The target was an RNase H type-1 domain-containing protein from Triticeae, possibly represented by a single domain.

Target sequence: GSAAAVCRDDAGNYLGSSSLVIEGQTDPATLEAIACREALALAEDLLLHDFIISSDCKQVVEDINRGNQGRYGSVITEIRLRLLNFDCNFIFEGRATNGEAHSLAKHSLSLGLGRHTWLLSSHDPNCIPLHMDY

Starting nanobody, numbered sequentially along the chain: QVQLVESGGGSVQAGGSLRLSCAASGVTDSIDAMGWFRQAPGKQREFVAAINWSTGRTYYADSVKGRFTITRDNAKNTMYLQMDSLKPEDTAVYYCNALGKIGRHYYTGYWGQGTQVTVSS

Folding the sequences together gives this model.
């Protein structure tokens, strides 16, 4: 399976994205928890400190905020402790930014195992606009 | 490798106080953060509080905010949890956990054995 995160500023400008391709089948909730962890890794790569992570999985958002371990508890534990490096909130939203992340995750299955990172340029010109005018 | 030993648990009446300690030993210079989790009978283990090891920045679960205070003593490699205004719902086994970082890799497999806290009404 795969998990991905896409980051935009508050004006909607693309800042970067990343994905993680994992061998084998992982249940959707576990993949979404891994996507939230990937968002923290992306924020670290982009040197961000203040941000919001949105997920379209309400259960994952609730488990992160409460620190519940469940079947993906090691991922939740890691997220909770890594959050100390940021001023970050997790929210439930099931719309446009999550669509980009799902598209990236699907595309990434063709890129091979491991982590893939795009900073200041789109991973897929058809899915995410290029913001390299700096 | 990091070993974690919790202590300071016990029984108190509602409204009372307890102070938990978590001593870390072994390869402790990789510790990035430490945290307290708790597990009540029949429930999932849940987050209580965490502290960044280098900066001292803290975060608390809403259920304990204003009643619990997490601190650390870097010289002794020990984290503390001061628990005031205890309620029966705080009854649980309390576990400490350490987040290690080597290079860009994070590790969360270091848990203590737990210490029991019982709050009577």
């Amino acid at each position: 399976g795969s998990a991905a995160a896409v980051c935009r500023d508050d004006a909607g400008n693309y800042l970067g994205s990343s994905s993680l391709v994992i061998e084998g089948q992982t249940d959707p909730a576990t993949l979404e928890a891994i996507a939230c962890r990937e968002a923290l890794a992306l924020a670290e790569d982009l040197l961000l400190h203040d941000f919001i992570i949105s997920s379209d999985c309400k259960q994952v958002v609730e488990d992160i905020n409460r620190g519940n371990q469940g079947r993906y508890g090691s991922v939740i534990t890691e997220i909770r402790l890594r959050l100390l490096n940021f001023d970050c909130n997790f929210i439930f939203e099931g719309r446009a930014t999550n669509g980009e992340a799902h598209s990236l995750a699907k595309h990434s299955l063709s890129l091979g195992l491991g982590r893939h990172t795009w900073l200041l340029s789109s991973h897929d010109p058809n899915c995410i606009p290029l913001h390299m005018d700096y | 490798q990091v070993q974690l030993v919790e202590s300071g648990g016990g029984s108190v009446q509602a409204g009372g106080s307890l102070r938990l300690s978590c001593a870390a030993s072994g390869v402790t210079d990789s510790i990035d953060a430490m945290g307290w989790f708790r597990q009540a009978p029949g429930k999932q283990r849940e987050f209580v509080a965490a502290i960044n090891w280098s900066t001292g920045r803290t975060y608390y679960a809403d259920s304990v905010k204003g009643r619990f205070t997490i601190t650390r003593d870097n010289a002794k490699n020990t984290m503390y949890l001061q628990m005031d205004s205890l309620k029966p719902e705080d009854t649980a086994v309390y576990y400490c956990n350490a987040l290690g970082k080597i290079g860009r890799h994070y590790y969360t497999g270091y848990w203590g054995q737990g210490t029991q806290v019982t709050v009577s009404s």

All structures and effects described here were computed, and none was confirmed by experiment.

The first trial introduced D32A+N52G+T108N into the nanobody. D32 in CDR1 had only grazed target N85, N52 in CDR2 had packed against target L84 and hydrogen-bonded to N85, and T108 in CDR3 had rested on target T77 and E78. Predicted affinity decreased, and the starting design was retained. A32 remained peripheral, G52 and N108 made only faint contact, and binder Y106 lost its packing on E78. New contacts from binder A33 and T55 apparently did not offset these losses.

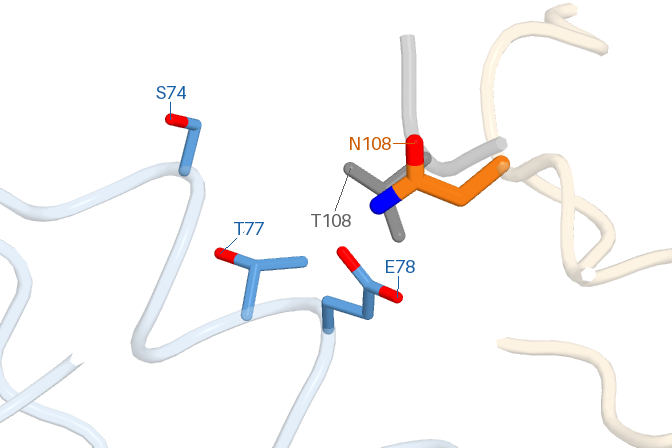
T108N is shown near target S74, T77 and E78, with the old side chain in gray, the new one in orange and target residues in blue. Each close-up shows one of several predicted models, with close polar atoms joined by dashes; a bond that most other predictions lack is treated as absent in the text.

Trial 2 tested N52M+Y59E+L99M. Binder N52 had engaged target L84 and N85, Y59 in CDR2 had lain against target R80, and L99 in CDR3 had covered target L81 and R82. Predicted binding was essentially unchanged, and the variant was not kept. M52 packed on L84 and N85, E59 and binder R57 leaned on L84, and M99 reproduced the leucine's contacts. Extra packing may have made up for the lost hydrogen bond.

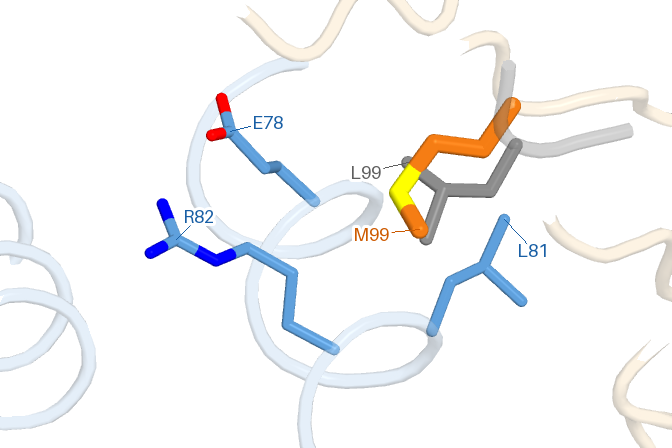
L99M is shown beside target E78, L81 and R82.

Trial 3 combined G35D+R104H. Binder G35 in CDR1 had been in marginal contact with target L81, while R104 in CDR3 had formed a salt bridge with target D45 and sat near the like-charged target R115. The variant underperformed the starting design by a wide margin in silico. No reliable binding mode emerged, so neither substitution could be singled out.

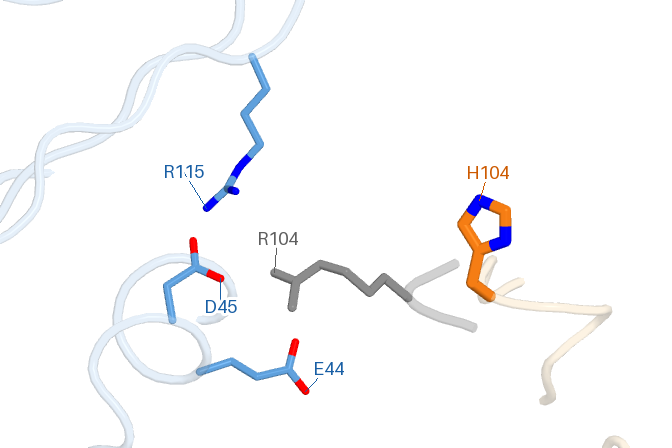
R104H is overlaid on the earlier design's pose, near target E44, D45 and R115.

Trial 4 made the single substitution A50S in CDR2, where the alanine had touched target L84. The modelled interaction stayed about as strong, and alanine was retained. Serine made the same contact, suggesting that either small side chain fitted and that the hydroxyl added little.

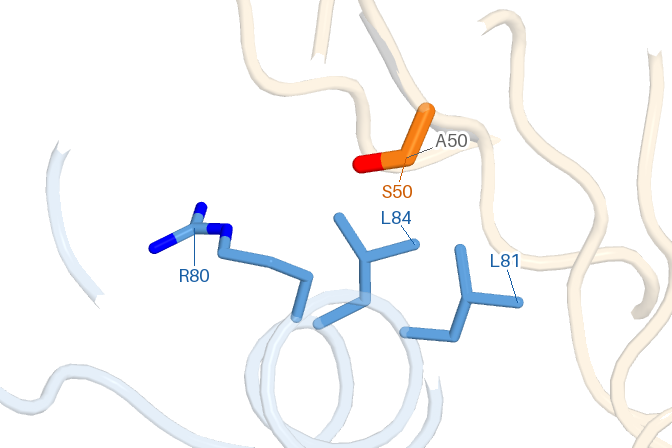
A50S is shown with target R80, L81 and L84.

In trial 5, N52W+R57I replaced two CDR2 residues. N52 had contacted target L84 and N85, and R57 had hydrogen-bonded to the backbone of target L84 and F86. The pair was predicted to weaken binding severely, and the complex could not be modelled with confidence. An isoleucine side chain cannot donate hydrogen bonds and tryptophan may have been too bulky, but these effects were not separated.

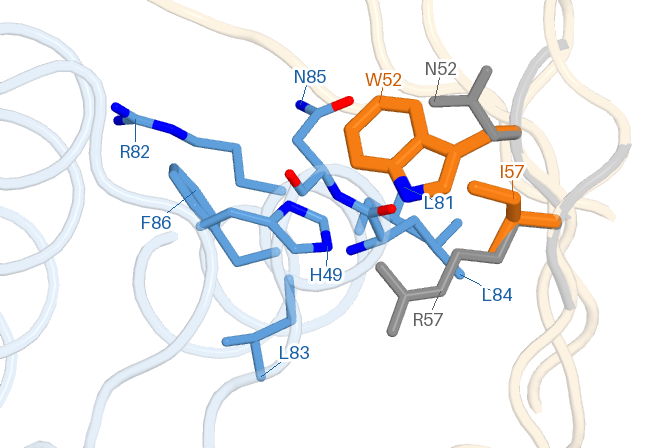
N52W+R57I is overlaid on the earlier design's pose, near target L84, N85 and F86.

Trial 6 introduced L99M+Y106R in CDR3. L99 had packed against target L81 and R82, and Y106 had hydrogen-bonded to target E44 while lying against E78 and R82. Predicted affinity increased, making this the best design so far. The pose shifted: R106 hydrogen-bonded to the backbone of target Y134, M99 extended its contacts to E78, and binder A33, F37 and A50 closed around L81, although binder T108 left E78. Better burial of L81 plausibly contributed, but neither substitution was tested alone.

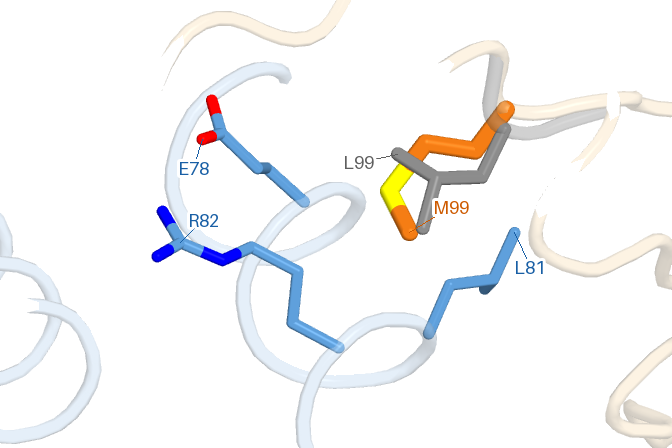
L99M is shown against target E78, L81 and R82.

Trial 7 added G35D to that design, in which binder G35 had no stable contact with the target. The modelled interaction became much weaker, and the substitution was rejected. D35 reached target L81, while binder F37 and A50 lost their hold on it. In this particular background, the aspartate may have displaced more favorable nonpolar packing.

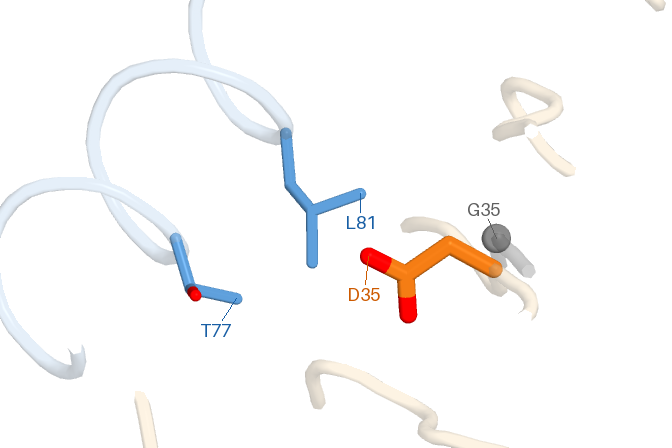
G35D is shown near target T77 and L81.

Trial 8 tested N52Q+N97D. Binder N52 had still packed on target L84 and hydrogen-bonded to N85, whereas N97 in CDR3 had only brushed target T77 and L81. Together, the substitutions were predicted to diminish binding sharply, and the resulting pose was uncertain. A longer amide at 52 or a new charge near L81 could have been responsible.

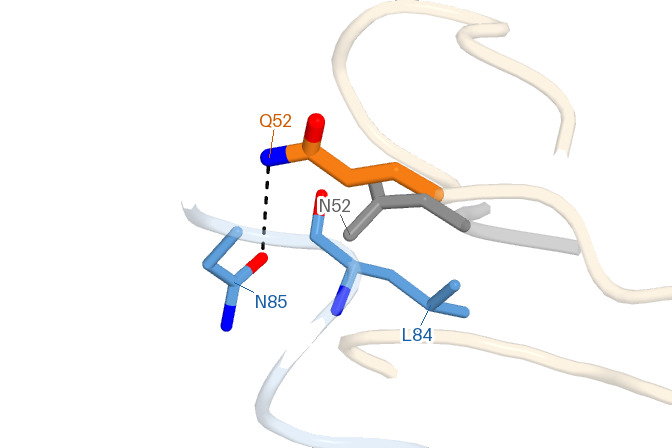
N52Q is shown beside target L84 and N85.

Trial 9 removed a hydroxyl with Y59F. The binder's tyrosine had hydrogen-bonded to the backbone of target N65 and packed against target R80. The variant performed on a par with the best design so far in silico and was not adopted. F59 preserved the R80 contact, so the hydrogen bond appeared dispensable.

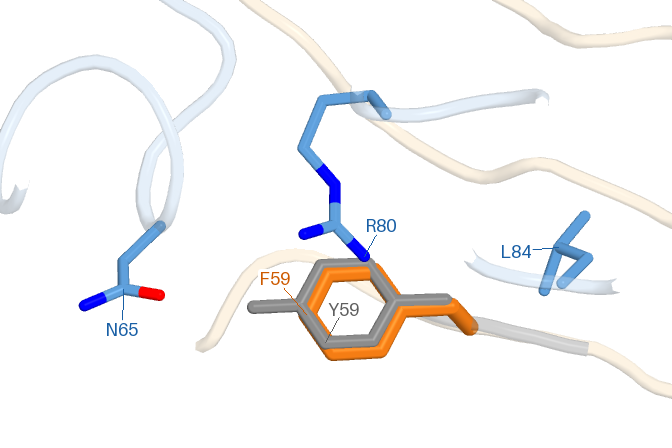
Y59F is shown with target N65, R80 and L84.

Trial 10 introduced R104K+Y107S in CDR3. R104 had paired with target D45. Y107 had hydrogen-bonded to target E44 and packed on E78 and R82, the same contacts that Y106 had made in the starting design. Predicted affinity decreased steeply, and no dependable pose was obtained. Because lysine preserved the positive charge, loss of the aromatic ring was the likelier cause, though it was not isolated.

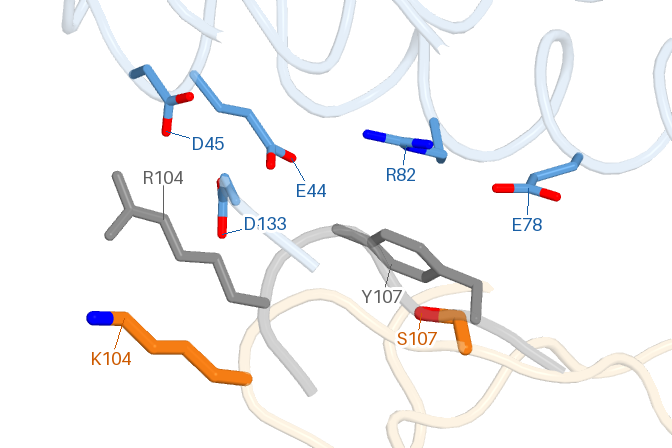
R104K+Y107S is overlaid on the earlier design's pose, near target E44, D45, E78 and R82.

Trial 11 removed a CDR3 side chain with H105G. The histidine had nestled against target A41, E44, D45 and R115 and hydrogen-bonded to both acidic residues. This substitution alone was predicted to weaken binding greatly. G105 made no persistent contact, suggesting that the imidazole had anchored the loop by both filling the site and bonding to its carboxylates.

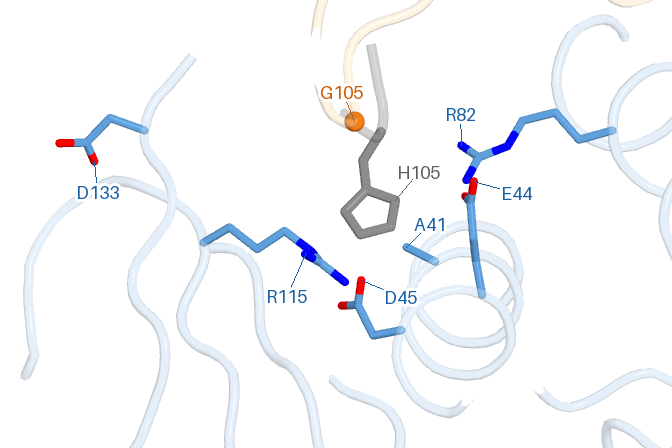
H105G is shown near target A41, E44, D45 and R115.

Trial 12 altered neighboring binder residues with R104H+H105Y. R104 had supplied the salt bridge to target D45, and H105 had occupied the site formed by target A41, E44, D45 and R115. The variant fell far short of the best design so far in silico, and its placement on the target was unresolved. Tyrosine may have been too large to reproduce the histidine's hydrogen bonds, although the change at 104 complicated that reading.

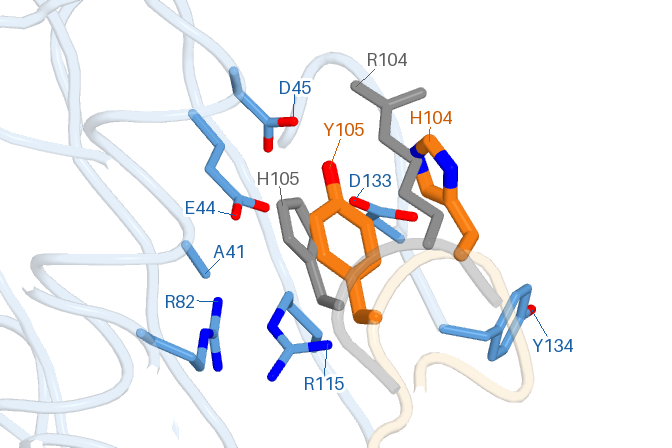
R104H+H105Y is overlaid on the earlier design's pose, near target A41, E44, D45 and R115.

Trial 13 tested D32Y+M99L. In the best design so far, D32 had hydrogen-bonded to target N85, and M99 had packed on target E78, L81 and R82. Predicted affinity held about level, and neither substitution was carried forward. Y32 kept a hydrogen bond to N85 and also engaged R82 through packing and a backbone hydrogen bond, while L99 matched the methionine's contacts. Binder A50 gained contact with target L84, and binder Y59 lost its bond to N65. Leucine and methionine again appeared interchangeable.

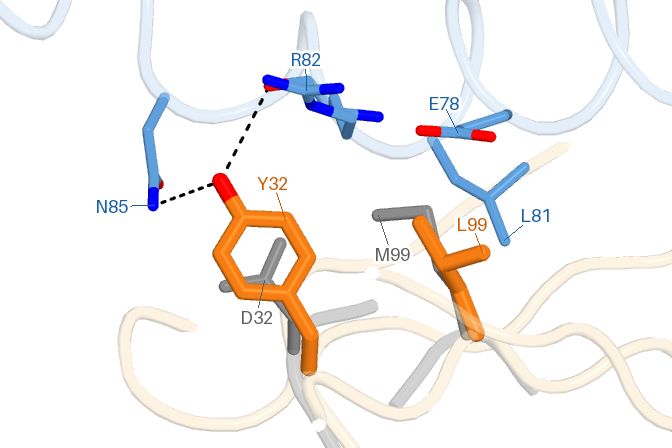
D32Y+M99L is shown with target E78, L81, R82 and N85.

Trial 14 made the substitution D32L, replacing the binder aspartate that had hydrogen-bonded to target N85. The modelled interaction grew far weaker, and no pose could be trusted. Aspartate and tyrosine had both offered N85 a polar partner, which a leucine side chain could not, so this bond may have mattered in the shifted pose.

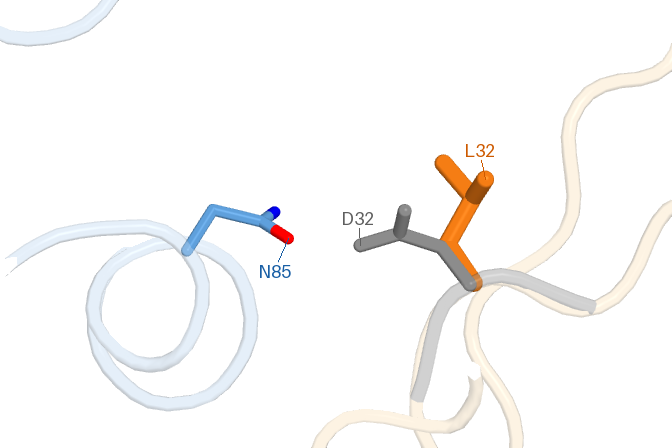
D32L is overlaid on the earlier design's pose, beside target N85.

Trial 15 tested R57W. The binder's arginine had lain against target L84 and hydrogen-bonded to the backbone of target F86. The substitution was predicted to diminish binding drastically and left the binding mode in doubt. Together with the earlier variant containing isoleucine, this suggested that a long, flexible hydrogen-bond donor suited the exposed backbone at the end of the target helix better than hydrophobic bulk did.

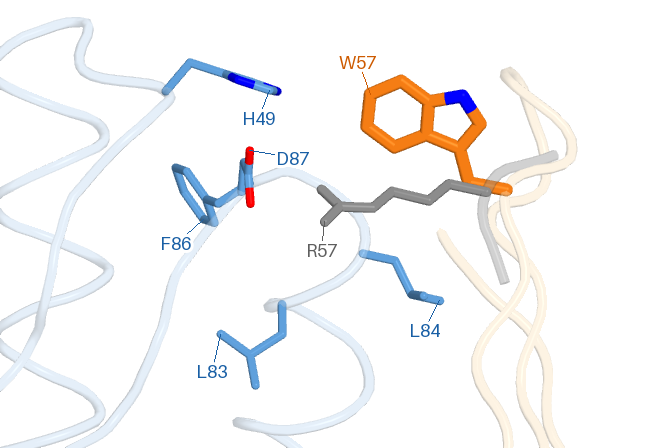
R57W is shown near target L83, L84, F86 and D87.

Trial 16 introduced G109Q at a CDR3 position that had made no lasting contact with the target. It was predicted to boost binding, and the variant became the best design so far. Q109 hydrogen-bonded to the backbone of target S74 and packed against T77, although binder F37 lost contact with L81. The glutamine probably helped by extending the interface along the helix.

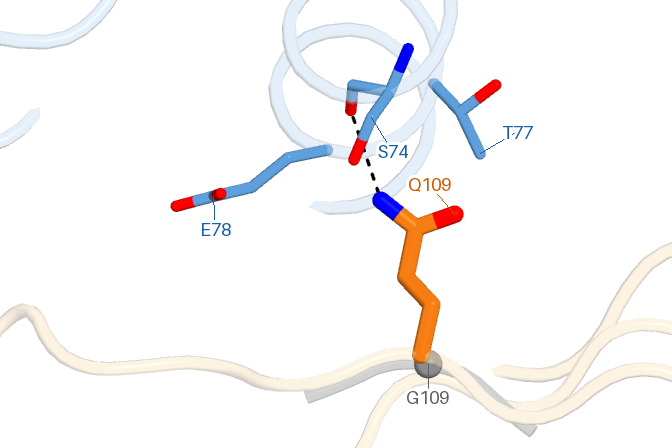
G109Q is shown with target S74, T77 and E78.

Trial 17 combined G35D+M99L+R104H. Binder G35 had lacked a consistent target contact, M99 had covered target E78, L81 and R82, and R104 had formed the salt bridge with target D45. The variant outperformed the best design so far in silico, and all three substitutions were kept. D35 packed on L81, L99 retained the methionine's contacts, H104 hydrogen-bonded to D45, and binder H105 gained a hydrogen bond to R82. Binder F47 lost contact with target G67, and binder K101 lost its salt bridge to E44. These contacts did not clearly explain the gain. The variant differed from that of trial 3 only by Y106R+G109Q, so the effect of G35D+R104H appeared to depend on the rest of CDR3.

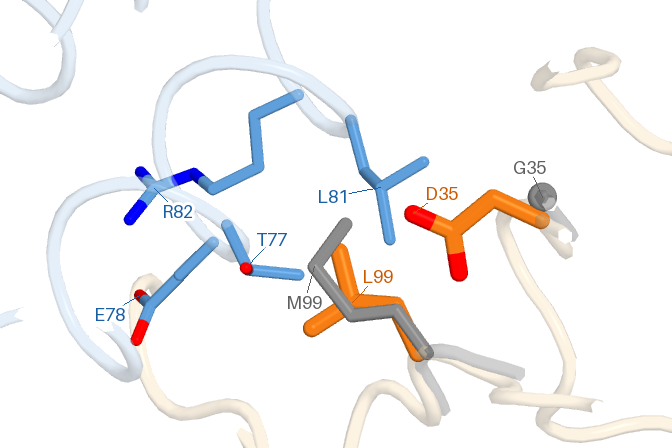
G35D+M99L is shown with target T77, E78, L81 and R82.

This variant was the best design overall and carried G35D+R104H+Y106R+G109Q, with position 99 restored to leucine. Its interface was modelled with confidence, and its predicted affinity was far higher than that of the starting nanobody.

Final sequence: QVQLVESGGGSVQAGGSLRLSCAASGVTDSIDAMDWFRQAPGKQREFVAAINWSTGRTYYADSVKGRFTITRDNAKNTMYLQMDSLKPEDTAVYYCNALGKIGHHRYTQYWGQGTQVTVSS

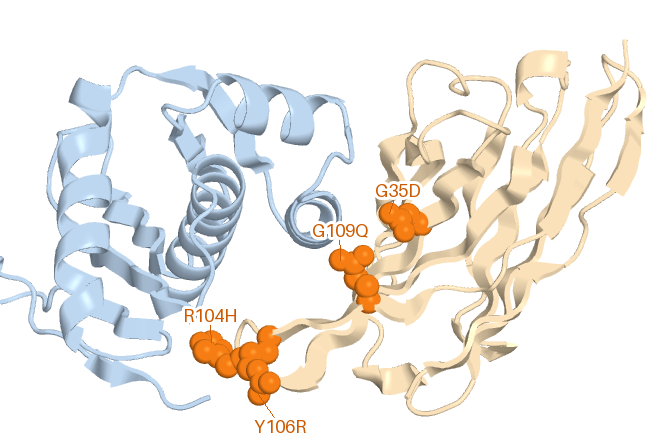
The final complex is shown with the target in pale blue, the binder in pale orange and the side chains that differ from the start as orange spheres.

Overall, the predictions favored a binder that covered the target helix from S74 to N85 and also gripped the acidic E44/D45 patch. Along the helix, they favored leucine or methionine at binder position 99 over L81 and R82, tyrosine at 107 against E78 and R82, and glutamine at 109 reaching S74 and T77. At the helix end, they favored a hydrogen-bonding residue at 32 for N85 and arginine at 57 for the L84/F86 backbone, with asparagine, or possibly methionine, at 52. The acidic patch was best served by histidine at 105, supported by arginine or, in the final background, histidine at 104. Arginine at 106, next to target Y134, accompanied the favored pose. Positions 50 and 59 tolerated conservative changes.

The predictions argued against removing the H105 side chain or placing leucine at 32 or tryptophan at 57. They also disfavored the combinations that shrank Y107, put tyrosine at 105, or placed glycine, glutamine or tryptophan at 52. Aspartate at 35 was strongly disfavored in two backgrounds yet belonged to the best design, so its predicted value could be judged only together with the accompanying substitutions.